The binder covers a patch of the Flavobacteriales bacillithiol system protein YtxJ where hydrophobic helix side chains meet polar loops and arginines. All structures and binding effects here are model predictions, so experiments could show something different.

Target: MGLFNKIFGDSGEAKEEKVLPWIPLNAMQQLDLIKEKSSTKTQMIFKHSTRCGISRMVMSQFVDAYDFTEKDADLYFLDLLNFREISNEVGYKFQVMHQSPQLLVIKNGVAVAHESHGAINEMDLSKFI

Starting 83-residue minibinder: SEEKAIMEILFLLQDLMDSIKINEVELFKVKEFMKQNPGLAVEVAKEFIEEQEKEYKEFTENDKEALKVIKEIFEELKKLAAQ

Modelled complex:
């Protein structure tokens, strides 16, 4: 019996996908901009490993629940598999041990919150906006 | 719940696969979580290993090292589950 049946169940209904204001995090110099902008606007970094089905489920749940606009916060998407060196620098710059998926919330140049795996979707992000 | 435990084990094994270098602290935490339910952890590790070997034909050297470590965890858990 496949473990994925226990986890995913009957989730095959087609639904219109919600579009979030993702900013691709694909250049190392963006980390300096994120740190700088975090003094006046909340910065969020979502690290994702696209080869993992359970990580995609966490992302889908995050997208469904996210109700903020680009005026509220900058929301970055980091494709871990294609940008490992940027992922490593995120961990070093913000002093957060790498996990995937992982959401970091940056304010005033530091990570004020981070969660990983399923715990991402248990965060109350309104506290940081 | 059993579903949350299965999901967390899968996340932890994927973290090992995605690591550039597996450190001793990370490995200890993964093992300790999986030992809380060794029978379940054996089933999850078995399927994870099978999925990795089925889906990926070209492993990096990091992937090969991580998979070897995960197989060692699997064998250790089988012994614990048999006690």
């Amino acid at each position: 019996m496949g473990l994925f049946n226990k986890i995913f169940g009957d989730s095959g209904e087609a639904k219109e996908e919600k579009v979030l204001p993702w900013i691709p995090l694909n250049a190392m110099q963006q980390l300096d901009l994120i740190k700088e902008k975090s003094s006046t606007k909340t910065q969020m970094i979502f690290k994702h490993s696209t080869r993992c089905g359970i990580s995609r489920m966490v992302m889908s749940q995050f997208v469904d629940a996210y109700d903020f606009t680009e005026k509220d916060a900058d929301l970055y998407f980091l494709d871990l598999l294609n940008f490992r060196e940027i992922s490593n620098e995120v961990g070093y710059k913000f002093q957060v041990m790498h996990q995937s998926p992982q959401l970091l919330v940056i304010k005033n140049g530091v990570a004020v919150a981070h969660e990983s795996h399923g715990a991402i979707n248990e965060m109350d992000l309104s506290k940081f906006i | 719940s059993e579903e949350k435990a299965i999901m967390e084990i899968l996340f932890l094994l994927q973290d090992l696969m995605d690591s550039i270098k597996i450190n001793e602290v990370e490995l200890f935490k993964v093992k300790e979580f999986m030992k809380q339910n060794p029978g379940l952890a054996v089933e999850v590790a078995k399927e994870f290993i099978e999925e990795q070997e089925k889906e990926y034909k070209e492993f990096t050297e990091n992937d090969k090292e991580a998979l070897k470590v995960i197989k060692e965890i699997f064998e250790e858990l089988k012994k614990l589950a048999a006690q």

At the start, the binder's first helix makes most of the contacts, setting Phe11 against target Ile54, Val58, Pro101 and His117. Each trial changes the best design so far, the incumbent, and only improvements are carried forward.

## Trial 1

What does Asp18His do in the binder's first helix?

Result: Predicted binding is essentially unchanged. Histidine keeps the hydrogen bond to target Ser49, adds one to Ser100 and trades contacts with Leu80 and Arg84 for Leu81, apparently an even exchange.

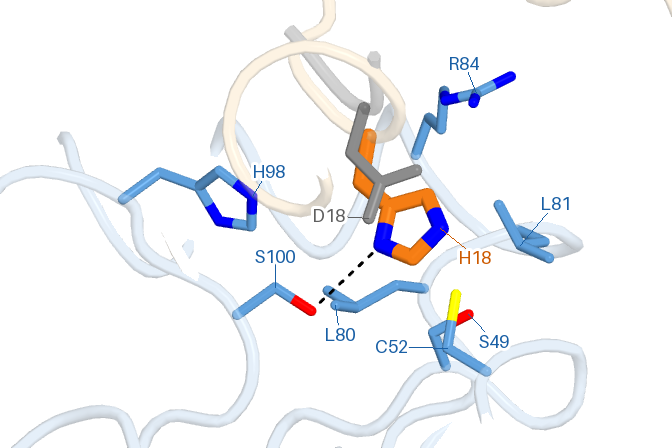
Asp18His near target Ser49 and Leu81, with the old side chain gray, the new orange and target residues blue. In every panel, a dashed line is a polar contact in that particular model; the text follows the consensus of the predictions, so the two can differ.

## Trial 2

Does reversing a charge with Glu43Lys in helix 3 matter?

Result: Predicted binding stays about level. Either side chain only grazes target Leu3.

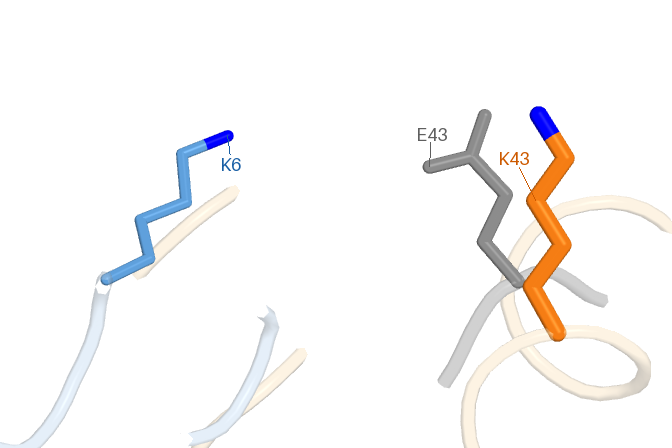
Glu43Lys with target Lys6.

## Trial 3

How does Ile20Val fare in the loop after helix 1?

Result: It leaves predicted binding roughly unchanged. The smaller branched side chain rests against target Arg84 instead of Asn88.

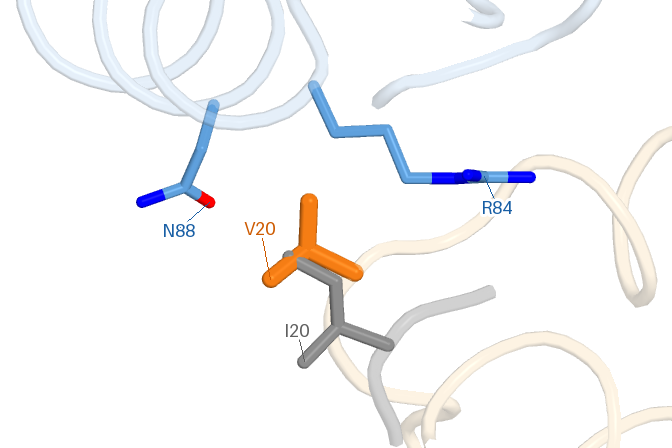
Ile20Val with target Arg84 and Asn88.

## Trial 4

What comes of Leu10Phe in helix 1?

Result: Predicted binding hardly moves. The ring retains target Phe4 and Ile54 and reaches Leu3, while binder Glu51 loses touch with Phe4.

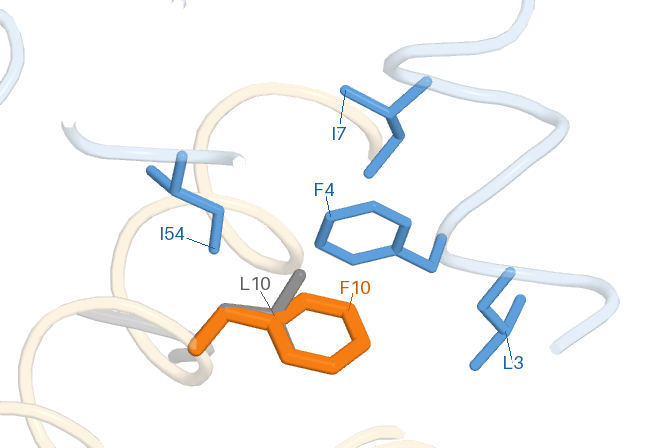
Leu10Phe among target Leu3, Phe4 and Ile54.

## Trial 5

What happens with Ile20Pro in the loop?

Result: Predicted binding is greatly improved, making this the incumbent. Isoleucine touched target Asn88, whereas proline nestles against Arg84, Ser87, Asn88 and His98. Binder Asp15 also gains a backbone hydrogen bond to target His98, and binder Asn62 meets target Arg84. Proline restricts the backbone, so it may hold a well-fitting loop shape that isoleucine and valine do not.

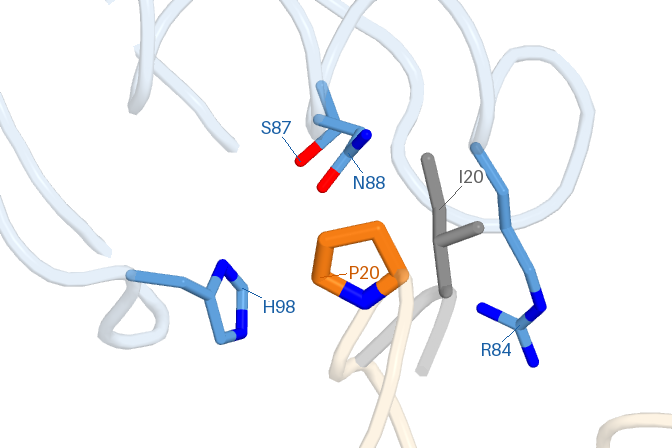
Ile20Pro with target Arg84, Ser87, Asn88 and His98, the old binder overlaid on the new pose.

## Trial 6

Does the extra length of Asp63Glu matter in helix 4?

Result: Predicted binding is reduced. The salt bridge moves from target Arg84 to Arg51, and binder Pro20 loses target Ser87. With the charge preserved, its placement seems to matter.

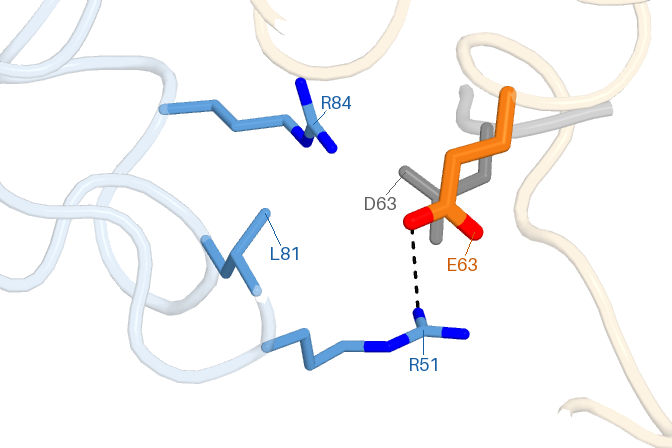
Asp63Glu with target Arg51 and Arg84.

## Trial 7

What about Ser19Tyr/Asn62Trp, in the loop and helix 4?

Result: The pair reduces predicted binding. Serine made little contact, while tyrosine hydrogen-bonds to target Lys47 and Ser87 and lies against Leu80, His98 and Gln99. Tryptophan, like asparagine, touches target Arg84. However, binder Asp15, Asp18 and Pro20 each lose a contact. The bulk may disturb their fit, though neither change can be blamed alone.

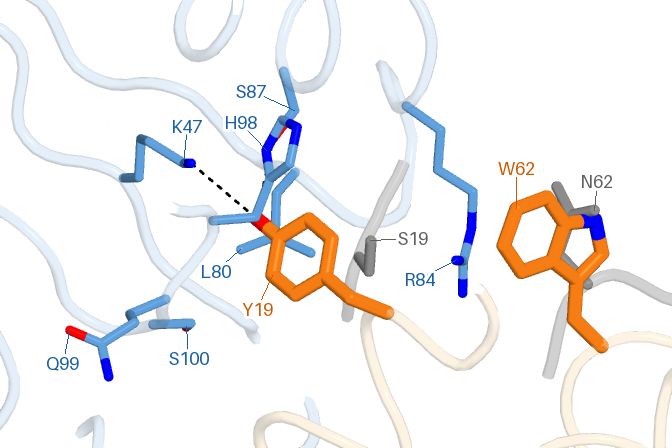
Ser19Tyr/Asn62Trp with target Lys47, Arg84 and Ser87.

## Trial 8

How does Glu24Pro play out in helix 2?

Result: Predicted binding is effectively unchanged. Neither residue keeps in contact with the target.

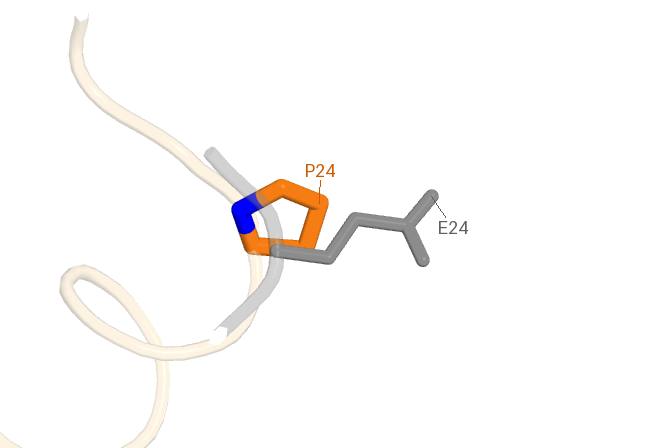
Glu24Pro, with no target residue near enough to draw.

## Trial 9

What does Asp18Thr do in helix 1?

Result: It improves predicted binding and joins the incumbent. Aspartate hydrogen-bonded to target Ser49 and Ser100. Threonine bonds to His98 instead and adds Leu81 to the packing against Leu80 and Ser100, while binder Gln14 picks up a bond to target Ser100. A compact side chain with both a methyl and a hydroxyl probably suits this partly hydrophobic site, since the larger histidine also reached Leu81 without benefit.

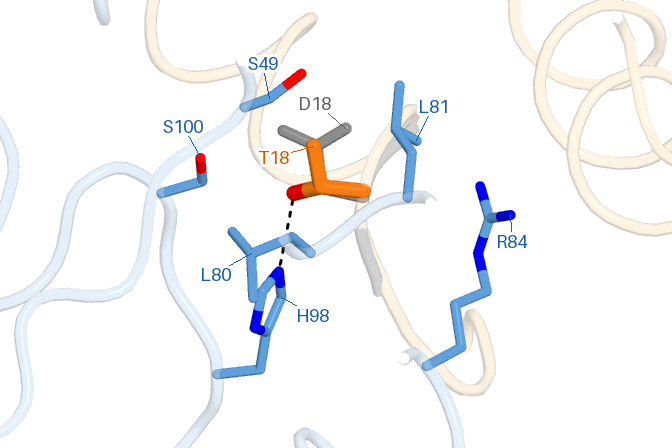
Asp18Thr with target Leu80, Leu81 and His98.

## Trial 10

What follows from adding a charge with Ala66Glu in helix 4?

Result: Predicted binding is reduced. Glutamate forms a salt bridge with target Arg84, which alanine only brushed, but binder Glu55 loses target Arg51. The bridge may not repay the cost of placing another acid near binder Asp63.

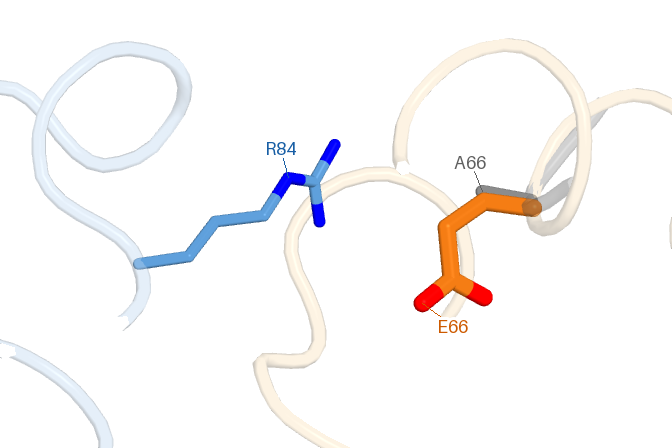
Ala66Glu with target Arg84.

## Trial 11

Does the hydroxyl of Phe11Tyr make a difference in helix 1?

Result: Predicted binding is much the same. The ring keeps its packing partners, and a new hydrogen bond to the backbone of target Gly118 brings no evident gain.

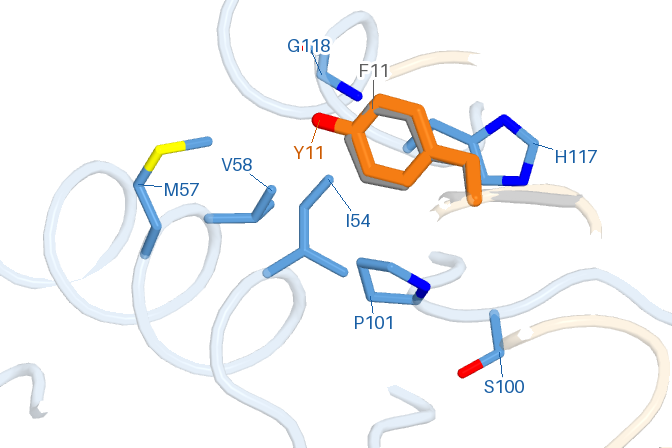
Phe11Tyr with target Ile54, Val58, Pro101, His117 and Gly118.

## Trial 12

How does Gln14Asp/Glu55Phe fare, across helices 1 and 3?

Result: Predicted binding is improved, and both changes are kept. Aspartate still touches target Cys52 and hydrogen-bonds to Ser100, but lacks glutamine's bond to Ser55. Phenylalanine replaces glutamate against target Arg51, whose backbone gains a hydrogen bond from binder Gln52. An aromatic face can suit arginine's flat charged group, though either change could account for the gain.

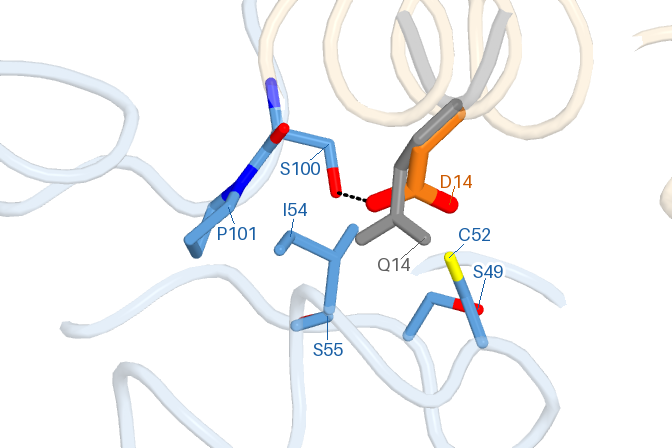
Gln14Asp with target Cys52, Ser55 and Ser100.

## Trial 13

What is the effect of Ser19Ala in the loop?

Result: Predicted binding is practically unchanged. The hydrogen bond to target Arg84 comes from the binder's backbone and survives without the hydroxyl.

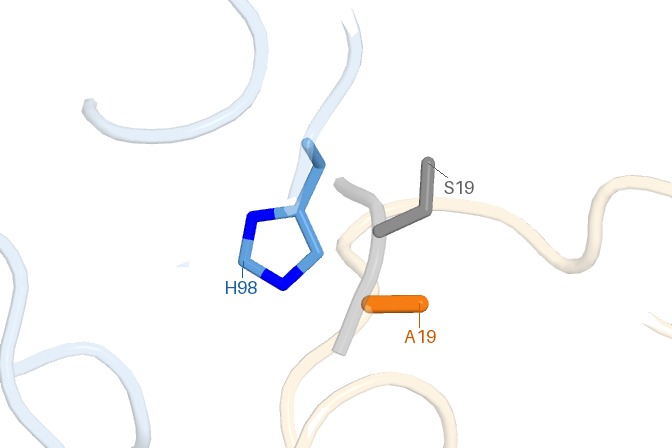
Ser19Ala with target His98.

## Trial 14

What about Glu26Met/Phe55Leu, in helices 2 and 3?

Result: Together they reduce predicted binding. Binder position 26 still only skims target His98, and leucine still meets Arg51, so the contacts offer no clear explanation. Losing the aromatic ring is a plausible cause, but is not tested alone.

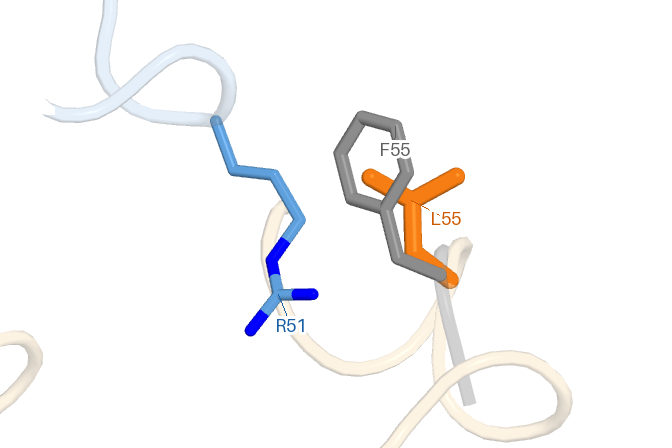
Phe55Leu with target Arg51, the old binder overlaid on the new pose.

## Trial 15

Does Glu26His in helix 2 shift anything?

Result: Predicted binding holds about steady. Glutamate had only a glancing contact with target His98, and histidine makes no lasting one.

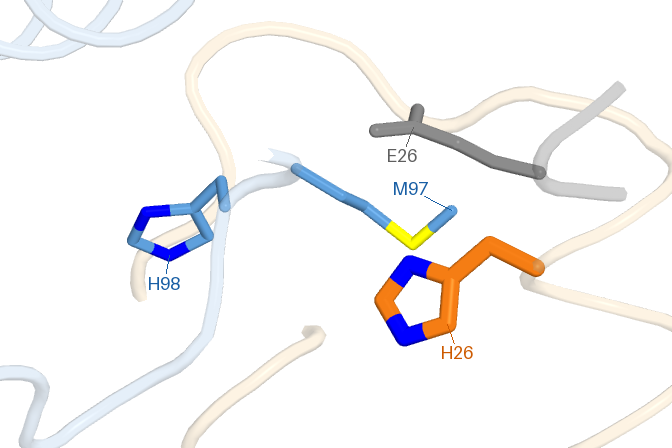
Glu26His with target Met97 and His98.

## Trial 16

What happens when Thr18Asp restores the original residue in helix 1?

Result: Predicted binding is reduced. Aspartate adds hydrogen bonds to target Ser49 and Ser100 while keeping His98, Leu80 and Leu81. Those bonds may not offset stripping water from a charge beside two leucines, now with binder Asp14 nearby.

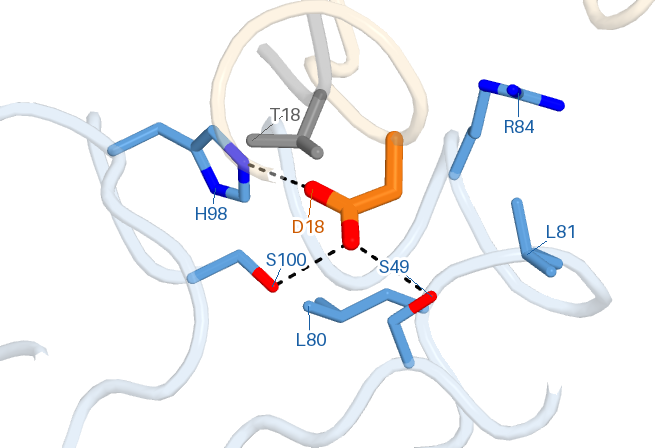
Thr18Asp with target Ser49, Leu80, Leu81 and Ser100.

## Trial 17

What does removing a charge with Asp63Gln do in helix 4?

Result: It reduces predicted binding. In the incumbent, aspartate forms salt bridges with both target Arg51 and Arg84. Neutral glutamine instead touches Leu81 and hydrogen-bonds to its backbone, apparently a poor substitute.

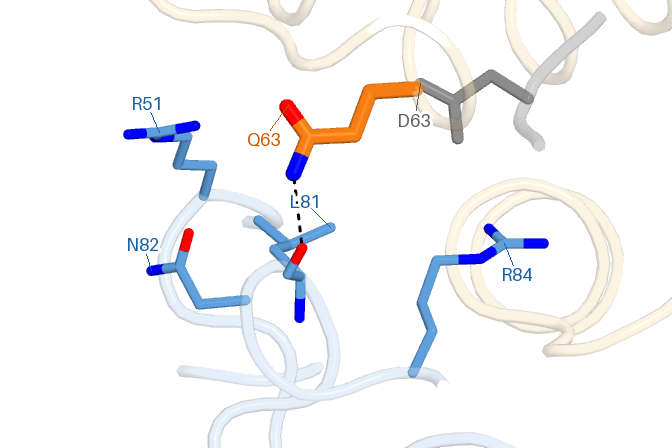
Asp63Gln with target Arg51, Leu81 and Arg84.

## Trial 18

How does Lys68Arg fare in helix 4?

Result: Predicted binding is essentially unchanged. Neither basic side chain consistently reaches the target.

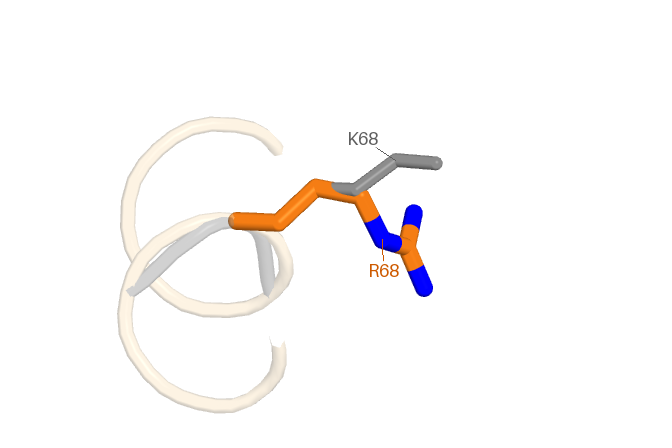
Lys68Arg, the old binder overlaid on the new pose, with no target residue near enough to draw.

## What this target wants

The best design carries Gln14Asp/Asp18Thr/Ile20Pro/Glu55Phe. Its predicted binding is greatly improved over the start, and its interface is modelled with confidence.

Final sequence: SEEKAIMEILFLLDDLMTSPKINEVELFKVKEFMKQNPGLAVEVAKEFIEEQEKFYKEFTENDKEALKVIKEIFEELKKLAAQ

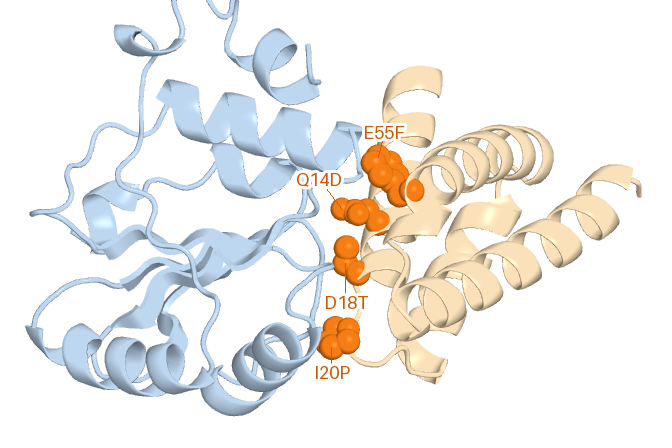
The final complex, with the target pale blue, the binder pale orange and side chains that differ from the start as orange spheres.

The predictions favor a first helix that is hydrophobic in one stretch and polar in the next. Binder Met7, Leu10 and Phe11 cover target Ile54, with phenylalanine tolerated at 10 and tyrosine at 11. Binder Asp14 and Asp15 hydrogen-bond around target Ser100, and at position 18, small, neutral threonine is preferred to aspartate.

Beyond that helix, the largest predicted gain comes from proline at binder position 20, against target Arg84, Asn88 and His98. The models also favor a short acid at binder position 63 to pair with target Arg51 and Arg84, and possibly an aromatic ring at binder position 55.

They argue against lengthening or neutralizing binder Asp63, adding glutamate at 66, or putting bulky aromatics at 19 and 62 together. Single changes at positions that stay largely clear of the target do little, and an extra hydrogen bond or salt bridge does not by itself improve predicted binding.